# Substitutions in a nanobody designed against a bacterial phosphodiesterase

A loop valine, with prolines nearby, gave a hydrophobic character to the site studied here on glycerophosphoryl diester phosphodiesterase from Burkholderiales.

Target sequence: MVARHAARLWHGAAVPPLLSSFDIAALEGAMQSQPELPRGLLLEELWSGWLETALRLGCVAVICDYALWNPSSVTQAKNAGLRTLSYTVNDELQAQRLIDLGTHGIITDRVDLFSPA

Starting nanobody sequence: EVQLVESGGGLVQPGGSLRLSCAASGVTGPTYLMGWFRQAPGKGREFVATHFEIGSSDRTNYADSVKGRFTISRDNAGNSVYLQMNSLRAEDTAVYYCLFRTRDSSGVLEYRAYWGQGTQVTVSS

Computed backbone of the complex, before any changes:
Amino acid sequence: MVARHAARLWHGAAVPPLLSSFDIAALEGAMQSQPELPRGLLLEELWSGWLETALRLGCVAVICDYALWNPSSVTQAKNAGLRTLSYTVNDELQAQRLIDLGTHGIITDRVDLFSPA
Amino acid sequence: EVQLVESGGGLVQPGGSLRLSCAASGVTGPTYLMGWFRQAPGKGREFVATHFEIGSSDRTNYADSVKGRFTISRDNAGNSVYLQMNSLRAEDTAVYYCLFRTRDSSGVLEYRAYWGQGTQVTVSS
Repeated sequence: MVARHAARLWHGAAVPPLLSSFDIAALEGAMQSQPELPRGLLLEELWSGWLETALRLGCVAVICDYALWNPSSVTQAKNAGLRTLSYTVNDELQAQRLIDLGTHGIITDRVDLFSPA
Repeated sequence: EVQLVESGGGLVQPGGSLRLSCAASGVTGPTYLMGWFRQAPGKGREFVATHFEIGSSDRTNYADSVKGRFTISRDNAGNSVYLQMNSLRAEDTAVYYCLFRTRDSSGVLEYRAYWGQGTQVTVSS
């Protein structure tokens, strides 16, 4: 099962919703059945091989728990061309940290706190 | 701007073969997704074959209805994709569209898909 998730980027134009999941098999199914739709890998932790797995699944974004990003993981994902997104960010200090790290955006319950530039 | 041009369609008898080509121009970064979709009259567009190339690995996927009969391929430059269609059946009759997704000039994987205008394949005795 994959879900549609809206994302907000810190900068740039709006993007279409991502087909996203924590479940690798669900993303493989989405890749086979609707390969034209953009996909994202949801992560609760940065387990060994997370980057390689996202790339193998043809994902365009990685969506982490907001606390997981650090300078190394952000750099690795961006060098691979992936968008770096966070969930669930409703705190301005958490959002500023993610901006300072160079992440691309968030998924949030409070849209009015994180409008695109 | 990216433009995709399909060619190679036509009228063929059941059991025959066709080779479709799709050429891309105006691409500003490497293509990471190439694919073929089709739309029969009165039907929605359906997946036929895709090829992903991201990182050091690639993957090719086929719809069950064409597996073993169709083969997707590409040139080494990555600006053209092909669909070899063998053992064609009446149900393969459709307009065939190619699809590309590319990285932008900064290397970011673009969400936008580029579609061709389509080429007609008709399988009829």

All structures and effects on binding came from prediction, not from experiment. Numbering is sequential along each chain and follows no antibody scheme.

That valine, target V60, initially touched binder Y32, L109 and Y111. The nanobody's variable loops (CDR1, CDR2 and CDR3) all reached the target, while its framework met target Q32, P35 and E36.

## Trial 1: R59K

I'd call R59K a predicted loser for binding, and it was dropped. The CDR2 arginine had lain against target R56 and hydrogen-bonded to its backbone despite their like charges. Lysine contacted target M31 instead, keeping the positive charge while giving up that bond.

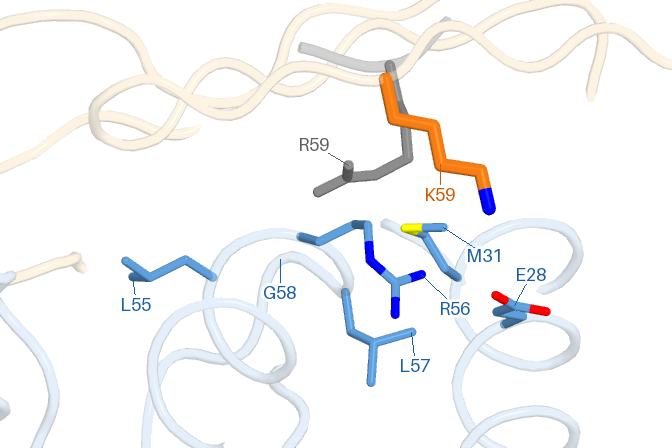
R59K near target M31 and R56, with the old side chain gray, the new one orange and target residues blue. Here and below, any dashes link polar atoms that lie close in one sampled model; a bond that most other predictions lack is treated as absent in the text.

## Trial 2: V108R

In the model, V108R rendered the binder less sticky toward the target, so valine stayed. Both side chains at this CDR3 position rested against target R83, but arginine brought a positive charge close to it. Repulsion probably outweighed the contacts gained elsewhere.

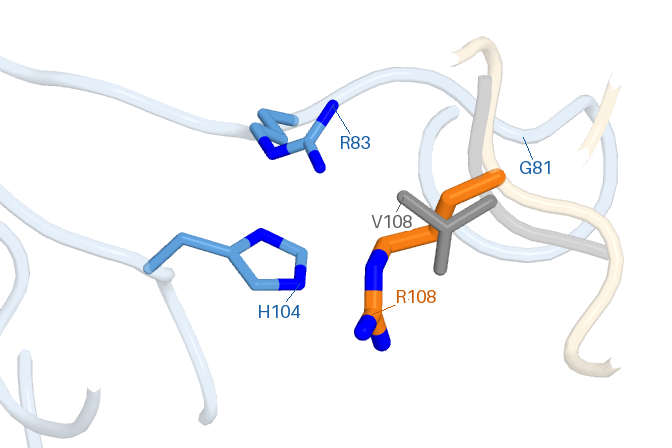
V108R beside target G81, R83 and H104.

## Trial 3: R101Y

R101Y appeared highly detrimental to predicted binding and was discarded. The CDR3 arginine had hydrogen-bonded to the backbone of target E36 and leaned on target P38. The variant could not be placed reliably, perhaps because a rigid ring could not mimic arginine's flexible reach.

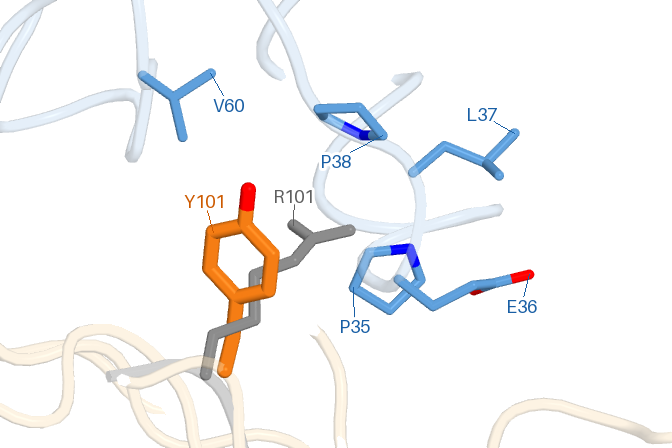
R101Y laid onto the earlier pose, near target E36 and P38.

## Trial 4: R103L

When placed in the best design so far, R103L shifted predicted binding very unfavorably and was rejected. This CDR3 arginine had hydrogen-bonded to the backbone of target A80, which a leucine side chain cannot do. The variant had no dependable pose in which to trace the cause.

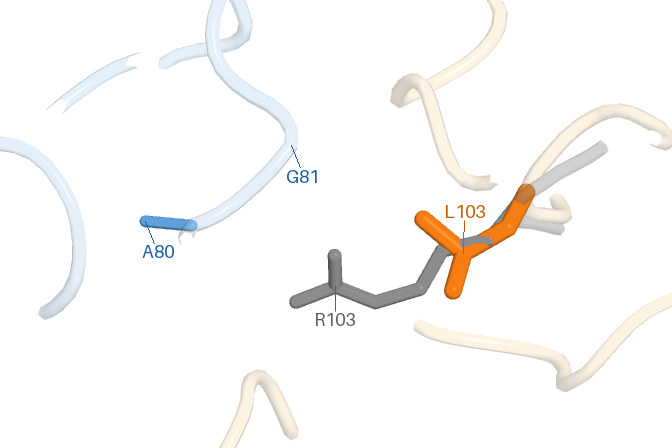
R103L near target A80 and G81.

## Trial 5: R59E

R59E was neutral for predicted binding, and arginine remained. Glutamate lost the hydrogen bond to target R56 and only grazed that residue and target M31. Removing the like-charge repulsion may have offset the loss, a compensation unavailable to lysine.

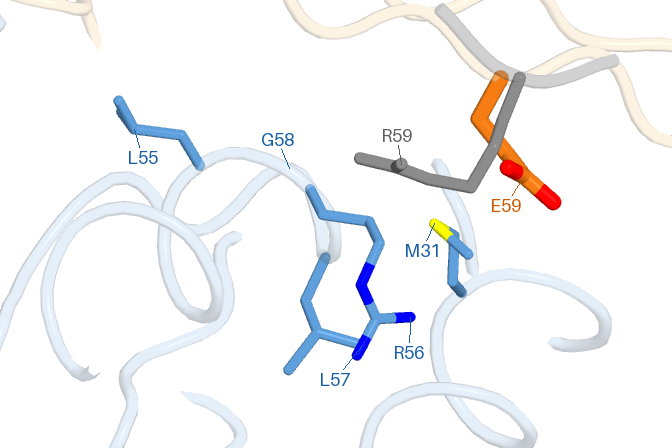
R59E near target M31 and R56.

## Trial 6: L33F

I'd call L33F a big winner for predicted binding, and it became the best design so far. In CDR1, leucine had scarcely reached target P35, whereas phenylalanine lay against target M31 and G58. Glycine leaves its backbone accessible, which plausibly suited a flat ring.

The pose also shifted. Binder F52 left target M31 for the helical target residues E52 and L55, and binder Y32 and T50 lost their contacts. The gain may therefore have reflected the new seating as well as the ring itself.

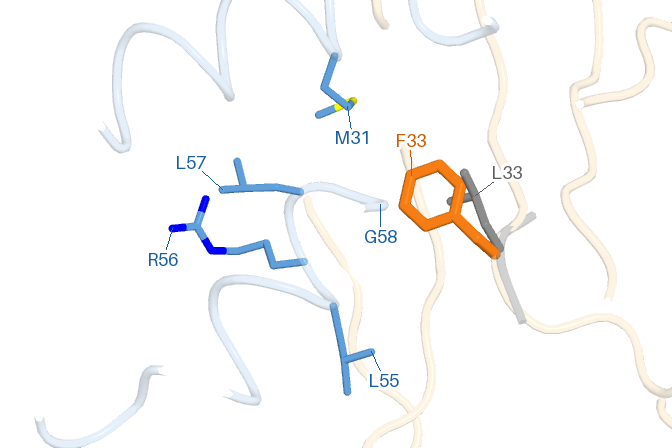
L33F near target M31 and G58, with the old binder laid onto the new pose.

## Trial 7: A113M

A113M rendered the modelled binder no more or less sticky and was not kept. In CDR3, alanine had touched target E36, and methionine extended to target P35 too. Binder R45 gained a salt bridge to target E36, but binder L99 and R101 lost contacts with target P35, so the changes may have cancelled.

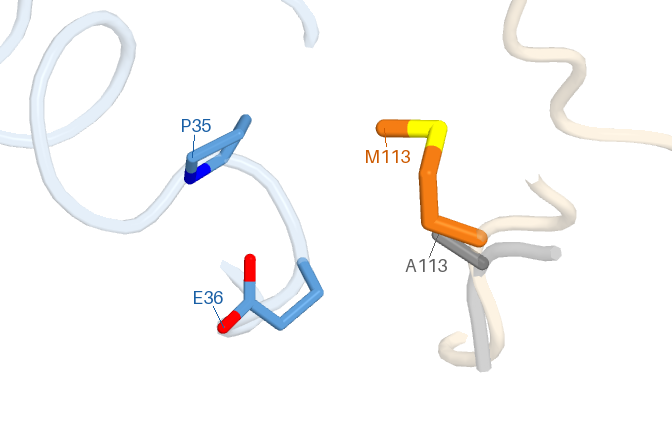
A113M beside target P35 and E36.

## Trial 8: L109F

L109F appeared inconsequential for predicted binding, so leucine stayed. This CDR3 residue had nestled against target V60, G81 and L82, with backbone hydrogen bonds to target G81 and R83. Phenylalanine preserved these and added target L55, suggesting that leucine already filled the patch adequately.

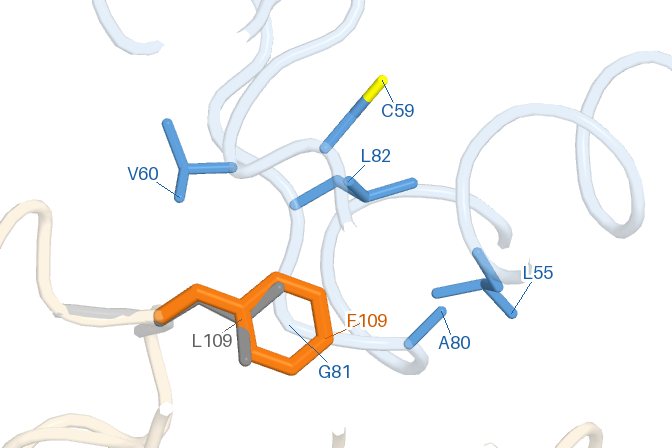
L109F among target L55, V60, G81 and L82.

## Trial 9: G107Y

Introduced into the best design so far, G107Y shifted computed binding sharply for the worse and was dropped. The CDR3 glycine had only brushed target G81, and the variant's placement was uncertain, so contacts did not explain the loss. The loop may have needed glycine's small size or backbone freedom.

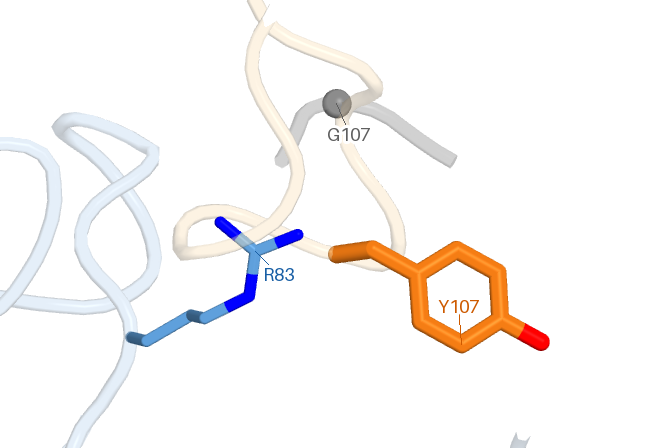
G107Y laid onto the earlier pose, near target R83.

## Trial 10: R112Y

R112Y was favorable for predicted binding and was carried forward. The CDR3 arginine had made no lasting contact, while tyrosine settled against target P16, L37 and P38. Binder R101 and Y111 also gained hydrogen bonds to the target backbone. Aromatic rings fit well against prolines, so tyrosine probably covered this nonpolar surface and steadied the loop.

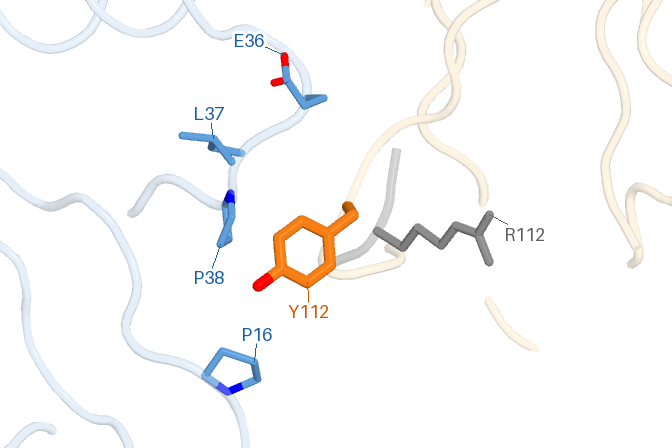
R112Y beside target P16, L37 and P38.

## Trial 11: L109R

I'd call L109R a heavy loser for predicted binding, and it was discarded. Leucine's contacts with target V60, G81 and L82 vanished along with its backbone hydrogen bonds, leaving arginine just skimming target A13. Since phenylalanine had been tolerated, the patch seemed to accept extra bulk but not a positive charge.

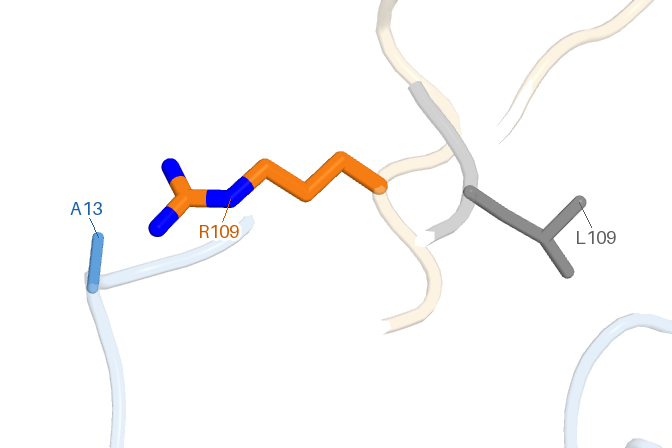
L109R near target A13, with the old binder laid onto the new pose.

## Trial 12: Y111Q

In the prediction, Y111Q left the binder about as sticky as before, and it was not adopted. The CDR3 tyrosine had spanned target V15, P16, L18, P38, V60 and R83 and hydrogen-bonded to the P16 backbone. Glutamine touched only P16, P38 and R83. The contacts did not explain why this cost so little.

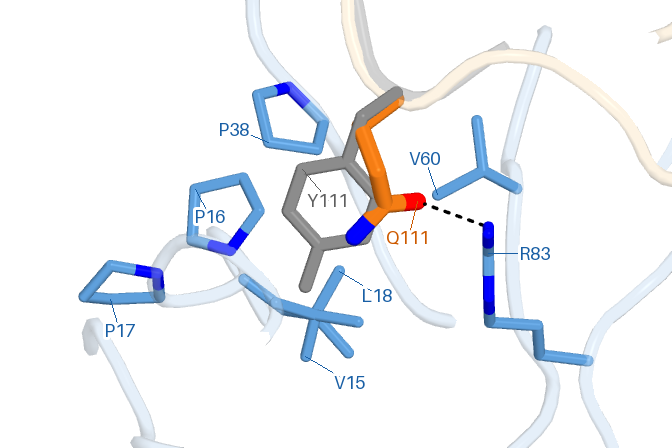
Y111Q among target P16, P38, V60 and R83.

## Trial 13: R103Y

R103Y appeared inconsequential for modelled binding, so arginine was retained. Its hydrogen bonds to the backbone of target N79 and A80 gave way to glancing contact with target A80 and G81. Those bonds thus seemed dispensable here. Leucine's poor result might have reflected its shape, its lack of a polar group or the earlier design in which it was tried.

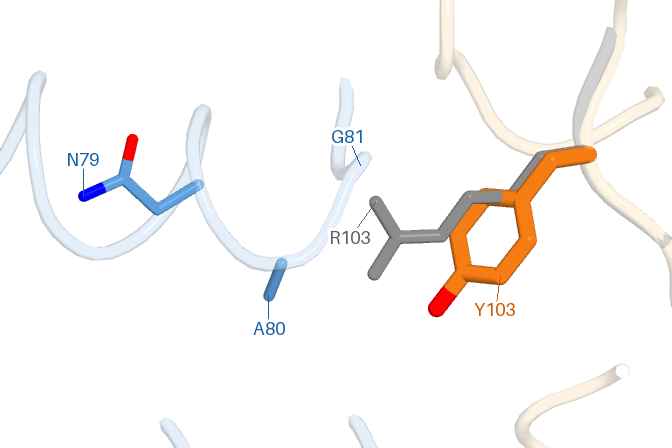
R103Y near target N79, A80 and G81.

## Trial 14: Y111W

When placed in the best design so far, Y111W shifted predicted binding favorably and was kept. Tryptophan retained target V15, P16, P38, V60 and R83 but lost target L18 and the hydrogen bond to P16. Its broader ring may have covered the patch more snugly, although the neutral glutamine result argued against a simple rule of size.

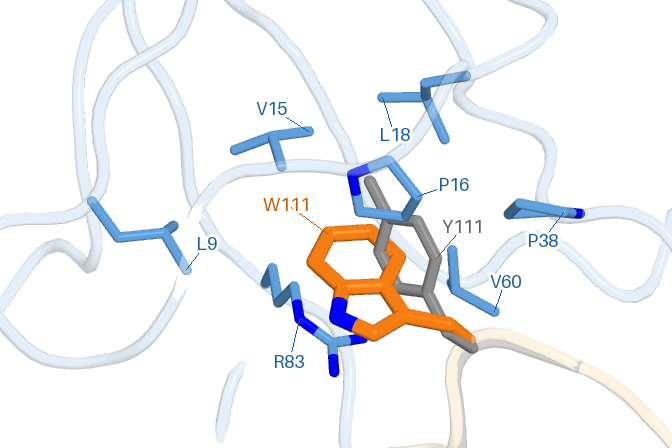
Y111W among target V15, P16, P38, V60 and R83.

## Trial 15: L99F

L99F was unfavorable for computed binding and was rejected. The CDR3 leucine had rested against target P35 and E36, whereas phenylalanine held no stable contact. Binder F33 also lost target M31, and binder R101 lost its hydrogen bond to target P35. The ring probably fitted poorly and disturbed its neighbors.

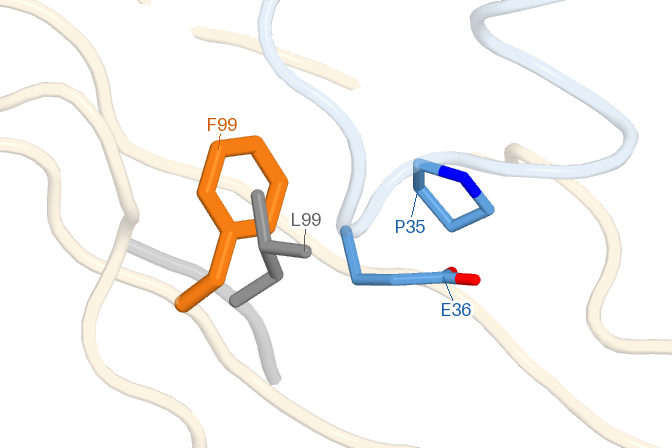
L99F near target P35 and E36.

## Trial 16: F52Y

I'd call F52Y neutral for predicted binding, and phenylalanine stayed. Both rings at this CDR2 position lay along target E52, L55 and R56, and tyrosine added a hydrogen bond to E52. That bond may only have repaid the cost of taking the polar groups out of water.

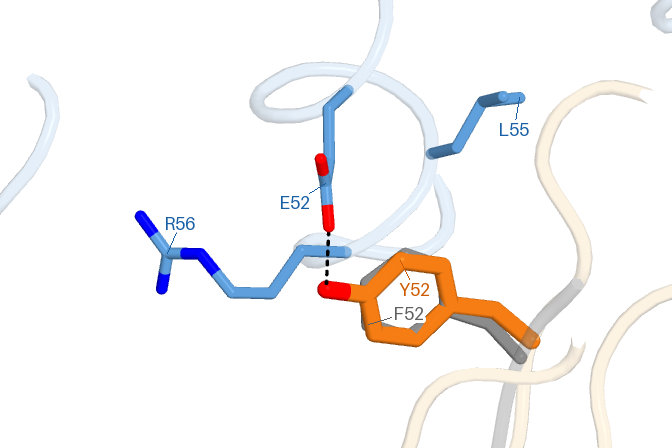
F52Y beside target E52, L55 and R56.

## Trial 17: E53Y

E53Y made the binder neither more nor less sticky in the model and was not kept. Glutamate and tyrosine alike made only marginal contact with target L55, suggesting that this CDR2 position lay too far toward the edge for a ring to help.

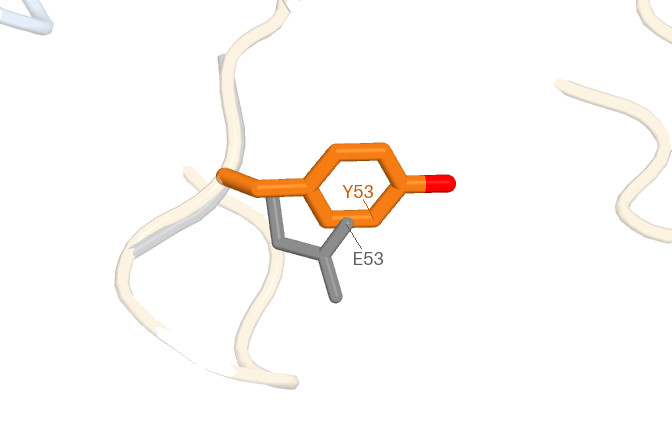
E53Y, with no target residue close enough to be drawn.

## The final design and what the target favors

The best design overall carried L33F, R112Y and Y111W. Its predicted binding was far better than that of the starting nanobody, and its interface was modelled with confidence.

Final sequence: EVQLVESGGGLVQPGGSLRLSCAASGVTGPTYFMGWFRQAPGKGREFVATHFEIGSSDRTNYADSVKGRFTISRDNAGNSVYLQMNSLRAEDTAVYYCLFRTRDSSGVLEWYAYWGQGTQVTVSS

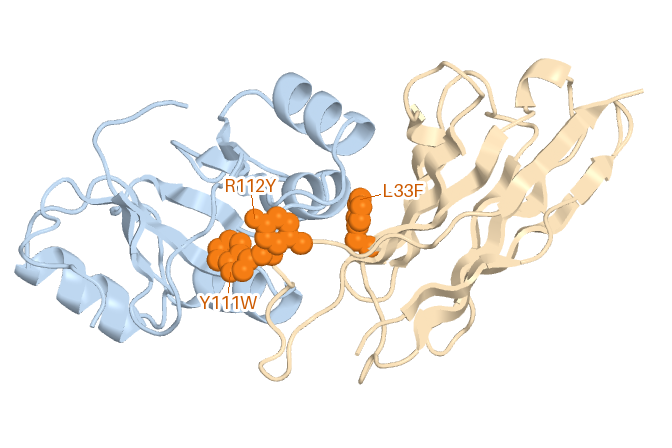
The final complex, with the target pale blue, the binder pale orange and the side chains changed by L33F, R112Y and Y111W as orange spheres.

The predictions favored aromatic side chains on the target's nonpolar patches: binder F33 against target M31 and G58, binder Y112 against target P16, L37 and P38, and binder W111 across those prolines and target V60. Binder position 109 suited a hydrophobic residue, leucine or phenylalanine, with its backbone bonded to target G81 and R83. Position 52 accepted phenylalanine or tyrosine along the target helix. Arginine was preferred to tyrosine at 101, where it bonded to the target backbone, while either served at 103.

In the binder, the predictions argued against arginine at 108 beside target R83 or at 109 in the hydrophobic patch, against rings in place of L99 or G107, and, in the starting design, against lysine at 59 or leucine at 103. The rings that helped all lay against nonpolar target surface, but an added contact or hydrogen bond did not by itself ensure better predicted binding.